Engineer: Which surface of the target does the binder cover? The target is a GatB/YqeY domain-containing protein from Erysipelotrichaceae, possibly a single domain of it.

Target sequence: MSFLDTLRKDKMEALKNKDTVKNGVCSLLISAIALKEKEGHAELSDDEAMSYVQKELKQTKEALSLTPADRMDLIEETKRKIEILEAYLPKQMSADELRAAILEILEEKQLERSNKSKGILIKETLARYPGKTDGKAVNQALAQLLK

Starting binder, a 94-residue minibinder: SELRRLERWLDRVFDRLLERVEDGEDDPEDLVDLFFKIAQFYPNAERARFIYEVARRHFDDFERRDGGGSRRRAERMLRRARRDLRRQLRELEQ

Backbone model:
Amino acid sequence: MSFLDTLRKDKMEALKNKDTVKNGVCSLLISAIALKEKEGHAELSDDEAMSYVQKELKQTKEALSLTPADRMDLIEETKRKIEILEAYLPKQMSADELRAAILEILEEKQLERSNKSKGILIKETLARYPGKTDGKAVNQALAQLLK
Amino acid sequence: SELRRLERWLDRVFDRLLERVEDGEDDPEDLVDLFFKIAQFYPNAERARFIYEVARRHFDDFERRDGGGSRRRAERMLRRARRDLRRQLRELEQ
């Protein structure tokens, strides 16, 4: 069962349960993925579809940080959206796990432990751990390694 | 007081959007989507509609001209929208 099939199933369950927040999240993700598949005339892999989940999660977290404090209804709804989106992603890597992964890449590719290698390290880390981390987290782990 | 609070909130929003333009991680269309996602959260519906109407003109013009633009065009659009919103808010206070 593809990730898109999972989203369609979850959308129908959310509709039956009158879970409007989850139904809306599933609908948005289905639309984005289906449009991309139509344009490319090919199914997206689960990793490619997962990038749409990560994009929506990033934007939803940003919106939460800027939500006025007196809109508790929207704060709670937005936190629920974040929960739903995170449940579709694999377990996120900790800062320690990221630093270990970056050190492994440094050794494997024989790269300098310097800012010269930063772009390559970010690219490789994101490619090896799709859905398990993001550019901000990798960049933060790198900053600590490259002190 | 309410207009001053709105102005401060908008400054935070635009500061964050300009920061994302500088970072270069977002397509300009994603920044527009983010702005409207945030703007609908403002507590006063009349003010939320006002923000939407003023900013939409700038964002529609930006998107229409070349289907998305360079980061410099996005920066200029955001700064122009901020200035226009500030100006119109001050006119409301008068």
């Amino acid at each position: 069962m593809s990730f898109l099939d999972t989203l369609r199933k979850d959308k129908m369950e959310a509709l039956k349960n009158k879970d409007t927040v989850k139904n809306g999240v599933c609908s948005l993700l289905i639309s984005a993925i289906a449009l991309k598949e139509k344009e490319g005339h090919a199914e997206l892999s689960d990793d490619e579809a997962m990038s749409y989940v990560q994009k929506e999660l990033k934007q939803t977290k940003e919106a939460l940080s800027l939500t006025p404090a007196d809109r508790m209804d929207l704060i709670e709804e937005t936190k629920r959206k974040i929960e739903i989106l995170e449940a579709y992603l694999p377990k996120q890597m900790s800062a320690d796990e990221l630093r270990a992964a970056i050190l492994e890449i440094l050794e494997e590719k024989q790269l300098e432990r310097s800012n010269k290698s930063k772009g390559i390290l970010i690219k490789e880390t994101l490619a090896r751990y799709p859905g398990k981390t993001d550019g901000k987290a990798v960049n933060q782990a790198l900053a600590q390694l490259l002190k | 007081s309410e207009l001053r609070r709105l102005e401060r909130w908008l400054d935070r929003v635009f500061d964050r959007l300009l920061e994302r333009v500088e970072d270069g991680e977002d397509d300009p269309e994603d920044l527009v989507d983010l702005f409207f996602k945030i703007a609908q959260f403002y507590p006063n519906a009349e003010r939320a509609r006002f923000i939407y109407e003023v900013a939409r003109r700038h964002f529609d013009d930006f998107e229409r001209r070349d289907g998305g633009g360079s980061r410099r065009r996005a920066e200029r659009m955001l700064r122009r929208a901020r200035r226009d919103l500030r100006r119109q808010l001050r006119e409301l206070e008068q």

Analyst: Mainly one target helix, charged around Lys55, Lys58 and Glu62 and more hydrophobic at Ala63 and Leu66, plus the loop after it. The binder lays its first two helices across that surface. Every structure and binding change here is computed by a model, not measured.

Engineer: Does the first trial, Arg20Val+Phe41Met+Arg57Glu, reduce binding to the target?

Analyst: No, it increases predicted binding and becomes the incumbent, the design to beat. Valine at binder position 20 gives up a salt bridge to target Glu62 but removes a positive charge beside target Lys58. Flexible Met41 keeps the phenylalanine's packing against target Ala63, Thr67 and Leu74 and reaches Thr78, though a backbone hydrogen bond to target Arg71 goes. Binder position 57 is off the interface. No single swap can claim the gain.

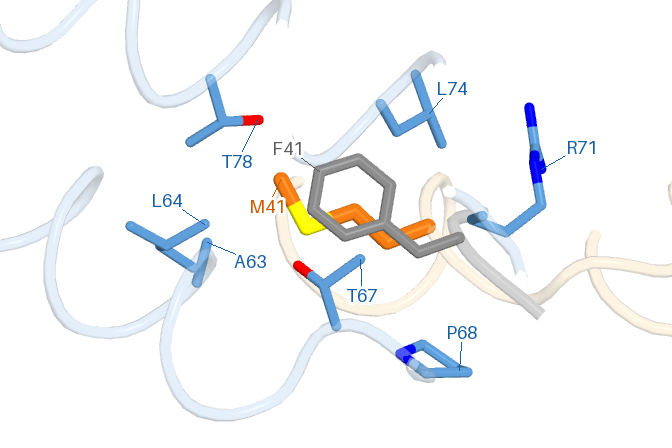
Phe41Met near target Ala63, Thr67, Leu74 and Thr78, with the old side chain gray, the new one orange and target residues blue. Each close-up shows one of several predicted models, with close polar atoms joined by dashes; the discussion ignores those that don't recur across predictions.

Engineer: Does Glu25Arg+Asp30Leu+Lys37Arg+Gln40Glu strengthen binding?

Analyst: No, predicted binding gets much weaker, and the model cannot place the binder with confidence. In the incumbent, binder Glu25, Asp30 and Lys37 form salt bridges with target Lys58, Lys55 and Glu56 respectively, while Gln40 only grazes the target. Removing both acids that face lysines is a plausible cause, though the swaps are not separated.

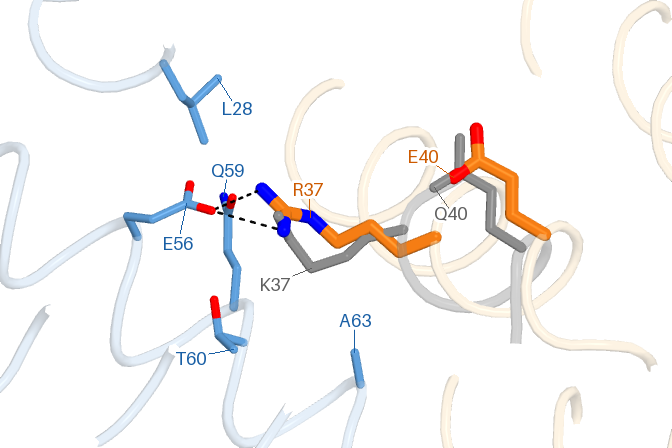
Lys37Arg and Gln40Glu, with target Glu56, Gln59, Thr60 and Ala63.

Engineer: Does Asp23Glu make this a better binder?

Analyst: Yes, by prediction it does, and it carries forward. Glutamate keeps the charge and reaches one carbon farther, but neither residue holds a steady target contact from this spot in the binder's first helix. Binder Glu25 even loses touch with target Gly135, and binder Tyr42 loses a backbone hydrogen bond to target Arg71. The contacts do not explain the gain.

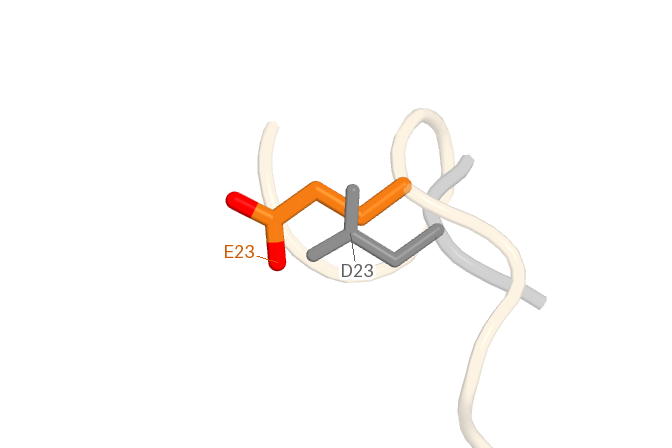
Asp23Glu, with no target residue close enough to draw.

Engineer: Is Arg8Glu+Asp33Arg+Ile38Ala an upgrade?

Analyst: No, a large predicted downgrade. In the binder's second helix, Arg33 leans on target Gln59, which the aspartate only brushed, but brings positive charge near target Lys55. The smaller Ala38 keeps target Leu66 and loses Ala63. Binder Lys37 also comes off target Ala63, and binder Pro43 off target Arg71. Position 8 of the binder has no steady contact either way. Repulsion and thinner packing may both contribute.

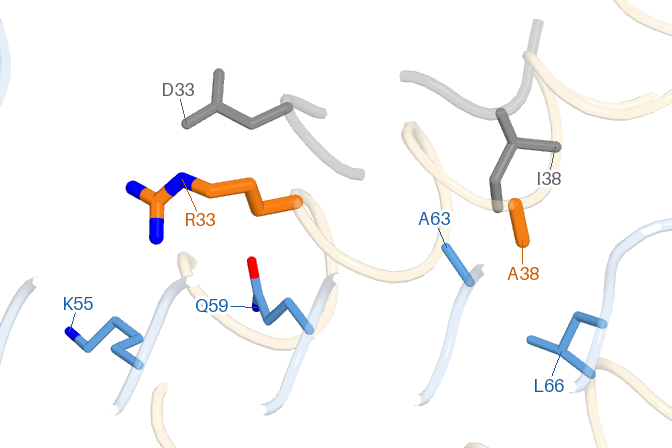
Ile38Ala and Asp33Arg, with target Lys55, Gln59, Ala63 and Leu66.

Engineer: Is the Arg16Val+Asp33Arg+Ile38Ala variant a weaker or stronger partner for the target?

Analyst: Stronger, the model suggests, and it is the new incumbent. Binder Val16 trades arginine's salt bridge with target Glu62 for compact packing against Glu62 and Leu66. Binder Arg33 now hydrogen bonds to target Gln59, and Ala38 again rests on Leu66. Elsewhere, binder Glu22 gains a salt bridge to target Lys118, and binder Arg12 a hydrogen bond to the backbone of target Ser65. The previous trial shares two of these swaps, so the difference lies in adding Arg16Val, leaving out Arg8Glu, or both.

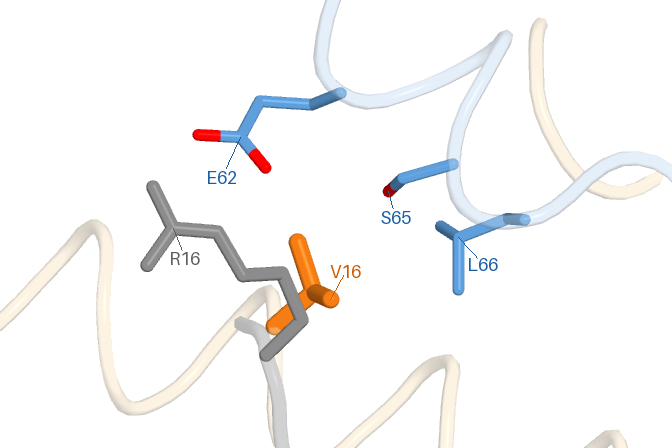
Arg16Val, with the old binder laid onto the new pose, beside target Glu62, Ser65 and Leu66.

Engineer: Is the Val16Leu+Val20Ile+Glu22Tyr version a better binder than the incumbent?

Analyst: No, it is predicted to be far poorer. Binder Leu16 touches the same residues as the valine, Ile20 has less contact with target Glu62, and uncharged Tyr22 loses target Lys118. Binder Glu23, which in the incumbent now reaches target Lys58 and Gly135, loses both. Bulkier side chains may be shifting the first helix away from its charged partners.

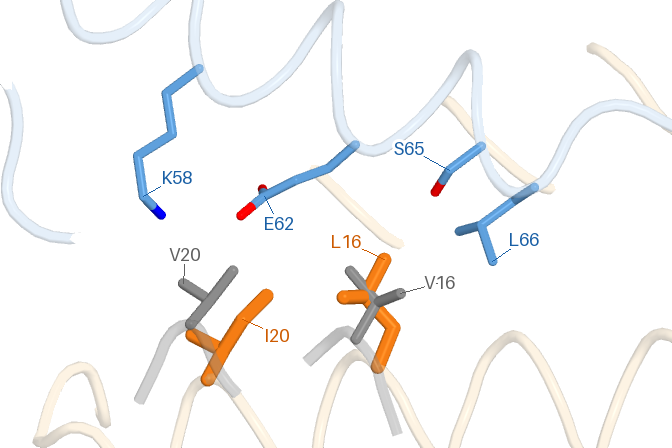
Val16Leu and Val20Ile, with target Lys58, Glu62, Ser65 and Leu66.

Engineer: Does Arg71Glu+Glu91Arg, in the binder's fourth helix, reduce binding?

Analyst: No, modelled binding increases, and both swaps stay. The binder's Arg71 sits near target Lys118, positive against positive, and glutamate removes that repulsion without forming a steady contact itself. Binder Glu22 also gains a backbone hydrogen bond to Lys118. Binder position 91 stays clear of the target, so charge relief is the likelier explanation, though it is not isolated.

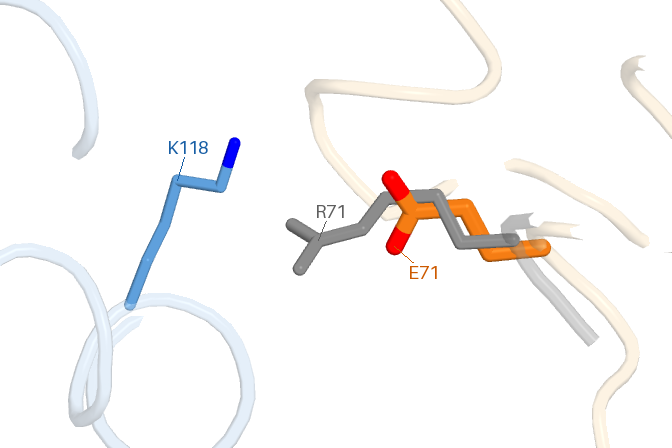
The binder's Arg71Glu, with target Lys118.

Engineer: Does Glu25Lys+Tyr42Asn strengthen binding?

Analyst: No, computed binding gets far weaker, and no reliable bound arrangement emerges. Both positions lie in binder loops. Glu25 pairs with target Lys58, while Tyr42 only lightly touches target Pro68 and Arg71. A lysine facing Lys58 would turn attraction into repulsion, but losing the tyrosine ring could matter too.

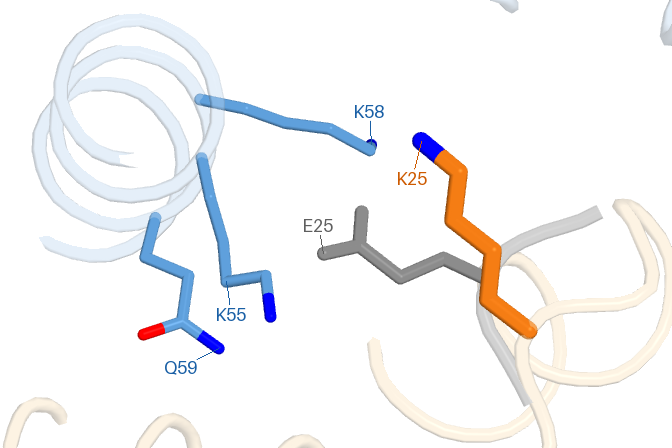
Glu25Lys, with target Lys55, Lys58 and Gln59.

Engineer: Does Arg5Lys+Leu34Lys+Tyr42Met make this a better binder?

Analyst: No, a much worse one by prediction, again with uncertain placement. Binder Arg5 forms a salt bridge with target Asp70, and lysine at least preserves its charge. Binder Leu34 nestles against target Gln59 and Glu62, so lysine there puts a charge in the middle of the interface, close to target Lys58. That is my main suspect, although the binder's Tyr42 is replaced here as well.

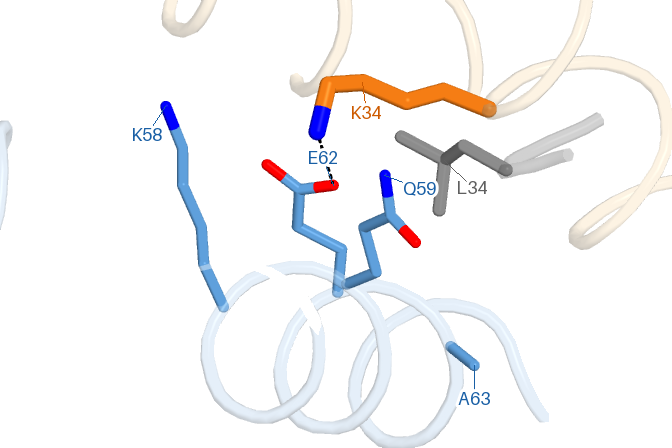
Leu34Lys, with target Lys58, Gln59, Glu62 and Ala63.

Engineer: Is Glu23Arg an upgrade?

Analyst: No, the model makes it a large downgrade. Binder Glu23 bridges to target Lys58 and lies against Gly135 and Lys136, despite the like charge of nearby Glu62. Arginine pairs with Glu62 instead and keeps Lys136, but loses Lys58 and Gly135. Binder Val20 also leaves target Glu62, and binder Pro43 leaves target Pro68. Since this swap stands alone, I infer that the lysine-rich pocket disfavors a positive charge, even with a salt bridge on offer.

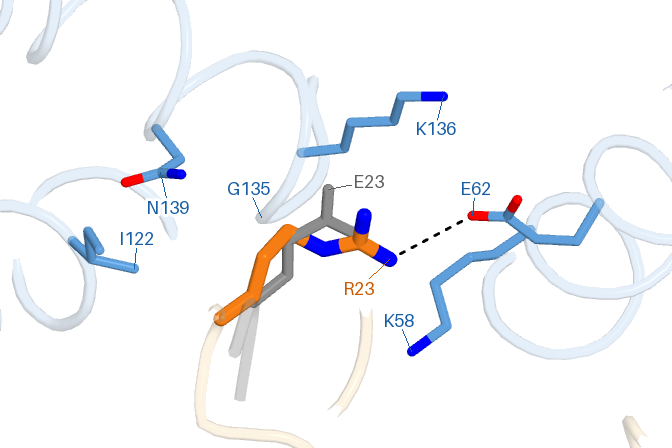
Glu23Arg, with target Lys58, Glu62, Gly135 and Lys136.

Engineer: Is the Val32Lys+Gln40Ala+Ala48Val+Val54Ile variant a weaker or stronger partner?

Analyst: Stronger, going by the prediction, and it takes over as incumbent. Binder positions 32, 48 and 54 make no steady target contact. Gln40 skims target Arg71 and Leu74, and alanine skims only Leu74. Binder Ala38 regains contact with target Leu66. The swaps might adjust how the binder's own helices fit together, but the contacts explain little.

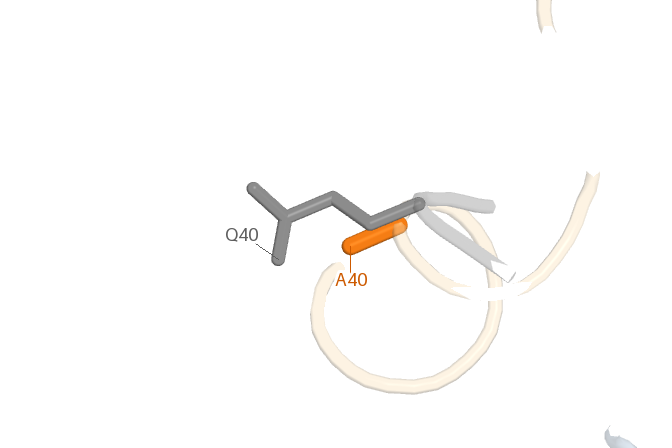
Gln40Ala, with no target residue near enough to draw.

Engineer: Does the Glu25Tyr+Leu34Phe+Met41Tyr version beat the incumbent?

Analyst: No, it is predicted to be a poorer binder. Binder Tyr25 lies against target Lys58 and hydrogen bonds to the Gly135 backbone, but forfeits the salt bridge. Phe34 adds contact with target Lys58, and Tyr41 exchanges target Thr67 and Leu74 for Ala63 and Thr78. Meanwhile binder Glu22 and Asp30 lose their backbone hydrogen bonds, and Ala38 loses target Leu66. The rings seem to make new contacts at the cost of the existing fit.

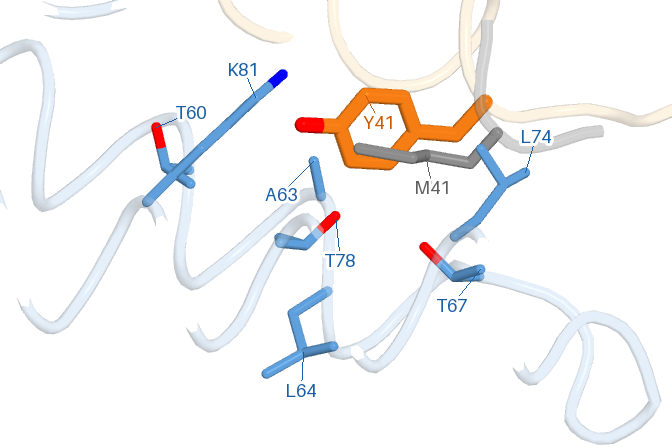
Met41Tyr, with target Ala63, Thr67, Leu74 and Thr78.

Engineer: Does Glu23Gln+Lys37Tyr+Ala38Ser reduce binding?

Analyst: Yes, it sharply reduces predicted binding. Binder Gln23 holds target Lys58 by a hydrogen bond in place of a salt bridge, and binder Glu25 loses its bridge to that lysine too. Tyr37 keeps target Ala63 but gives up Gln59 and the salt bridge to Glu56. Ser38 sets a polar hydroxyl against the target's hydrophobic Leu66. Any of these could contribute.

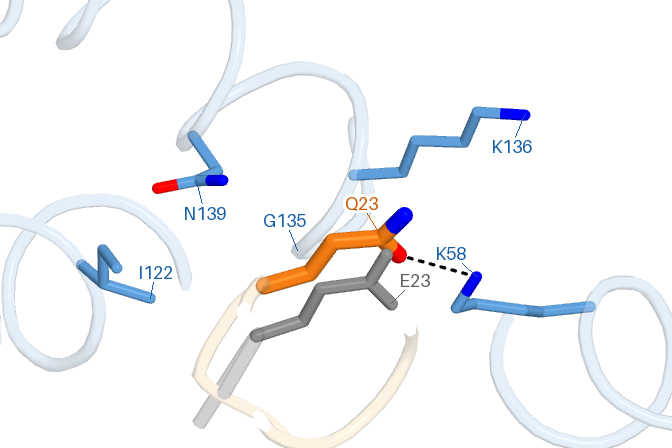
Glu23Gln, with target Lys58, Gly135, Lys136 and Asn139.

Engineer: Does Glu23Gln+Glu25Asp strengthen binding?

Analyst: No, predicted binding stays about the same, so the incumbent remains. Binder Gln23 again hydrogen bonds to target Lys58 and keeps Gly135 and Lys136, without the like charge beside Glu62. The shorter Asp25 loses steady contact with Lys58, while binder Glu71 gains a salt bridge to target Lys118, perhaps compensating. Salt bridges to Lys58 thus look dispensable here, which shifts suspicion in the previous trial toward Lys37Tyr and Ala38Ser.

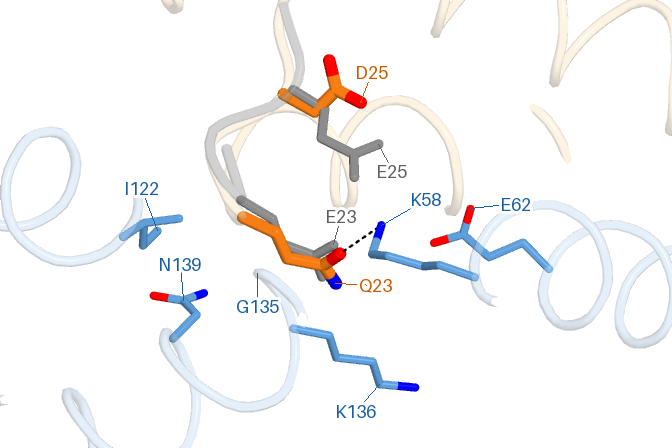
Glu23Gln and Glu25Asp, with target Lys58, Glu62, Gly135 and Lys136.

Engineer: Does Val16Leu alone make this a better binder?

Analyst: No, a worse one in the model. Both side chains sit against target Glu62 and Leu66, so the contacts do not show why. Valine's compact shape presumably fits the gap better. This swap may account for part of the larger loss with Val16Leu+Val20Ile+Glu22Tyr.

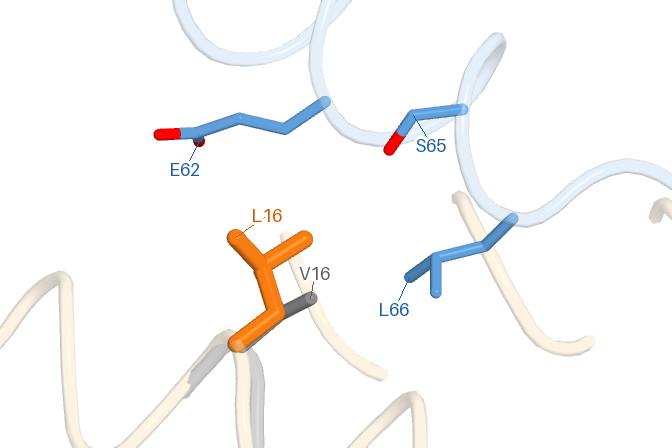
Val16Leu, with target Glu62, Ser65 and Leu66.

Engineer: Is Arg5Phe+Arg12Gln+Val13Thr+Glu23Arg an upgrade?

Analyst: No, a steep predicted downgrade. Binder Phe5 rests on target Pro68 but loses the salt bridge to Asp70. Binder Gln12 and Thr13 still touch target Leu66. Arg23 again pairs with target Glu62, this time losing Lys58, Gly135 and Lys136. Glu23Arg is very costly by itself, so the other swaps cannot be judged here.

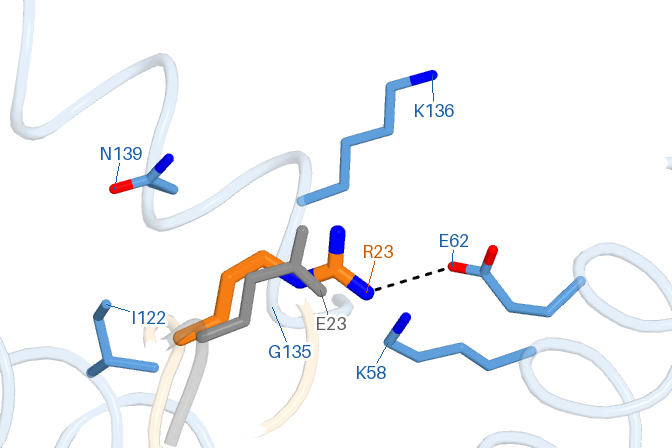
Glu23Arg, with target Lys58, Glu62, Gly135 and Lys136.

Engineer: Is the Arg73Ala variant a weaker or stronger partner?

Analyst: Neither, as far as the model can tell, and the incumbent stays. This position in the binder's fourth helix makes no steady target contact with either side chain, which fits the lack of change.

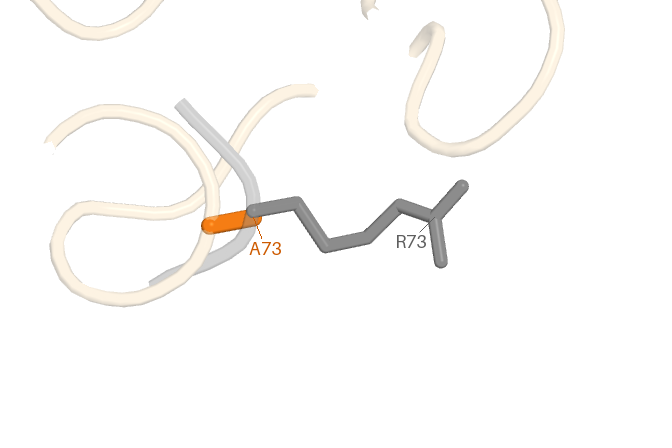
Arg73Ala, with no target residue within drawing range.

Engineer: Which design is best overall?

Analyst: The incumbent formed by adding Val32Lys+Gln40Ala+Ala48Val+Val54Ile. It also carries Arg20Val+Phe41Met+Arg57Glu, Asp23Glu, Arg16Val+Asp33Arg+Ile38Ala and Arg71Glu+Glu91Arg. It is predicted to bind far better than the start, with a confidently modelled interface.

Final sequence: SELRRLERWLDRVFDVLLEVVEEGEDDPEDLKRLFFKAAAMYPNAERVRFIYEIAREHFDDFERRDGGGSERRAERMLRRARRDLRRQLRRLEQ

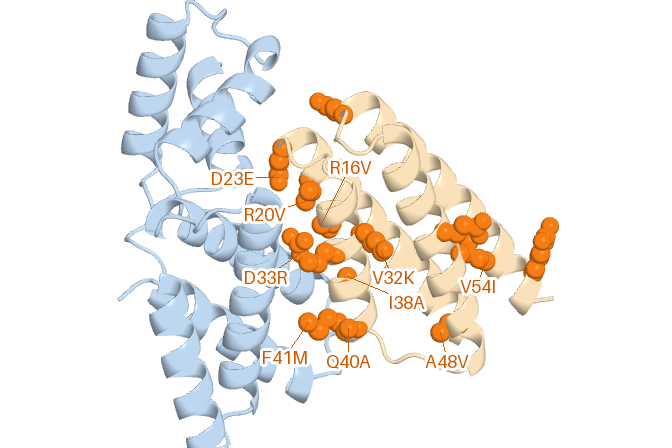
The whole final complex, with the target pale blue, the binder pale orange and side chains that differ from the start as orange spheres.

Engineer: What does this target want from a binder?

Analyst: The predictions favor compact hydrophobic packing in the center. Binder Val13, Val16 and Ala38 gather around target Leu66, whose backbone hydrogen bonds to binder Trp9. Binder Leu34 covers target Gln59 and Glu62, and Met41 fits against target Thr67 and Leu74.

Around that center they favor complementary charge and hydrogen bonding: binder Glu23 and Glu25 at target Lys58, Asp30 at Lys55, Arg33 at Gln59, Lys37 at Glu56, Arg5 at Asp70, and Glu22 near Lys118. Glutamine at binder position 23 with aspartate at 25 is tolerated.

The clearest things to avoid, from single swaps, are arginine at binder position 23 and leucine in place of Val16. Combined swaps also argue, less firmly, against positive charge facing target Lys58 or Lys118, lysine or an aromatic ring at binder position 34, and removing the binder's Asp30 or Lys37.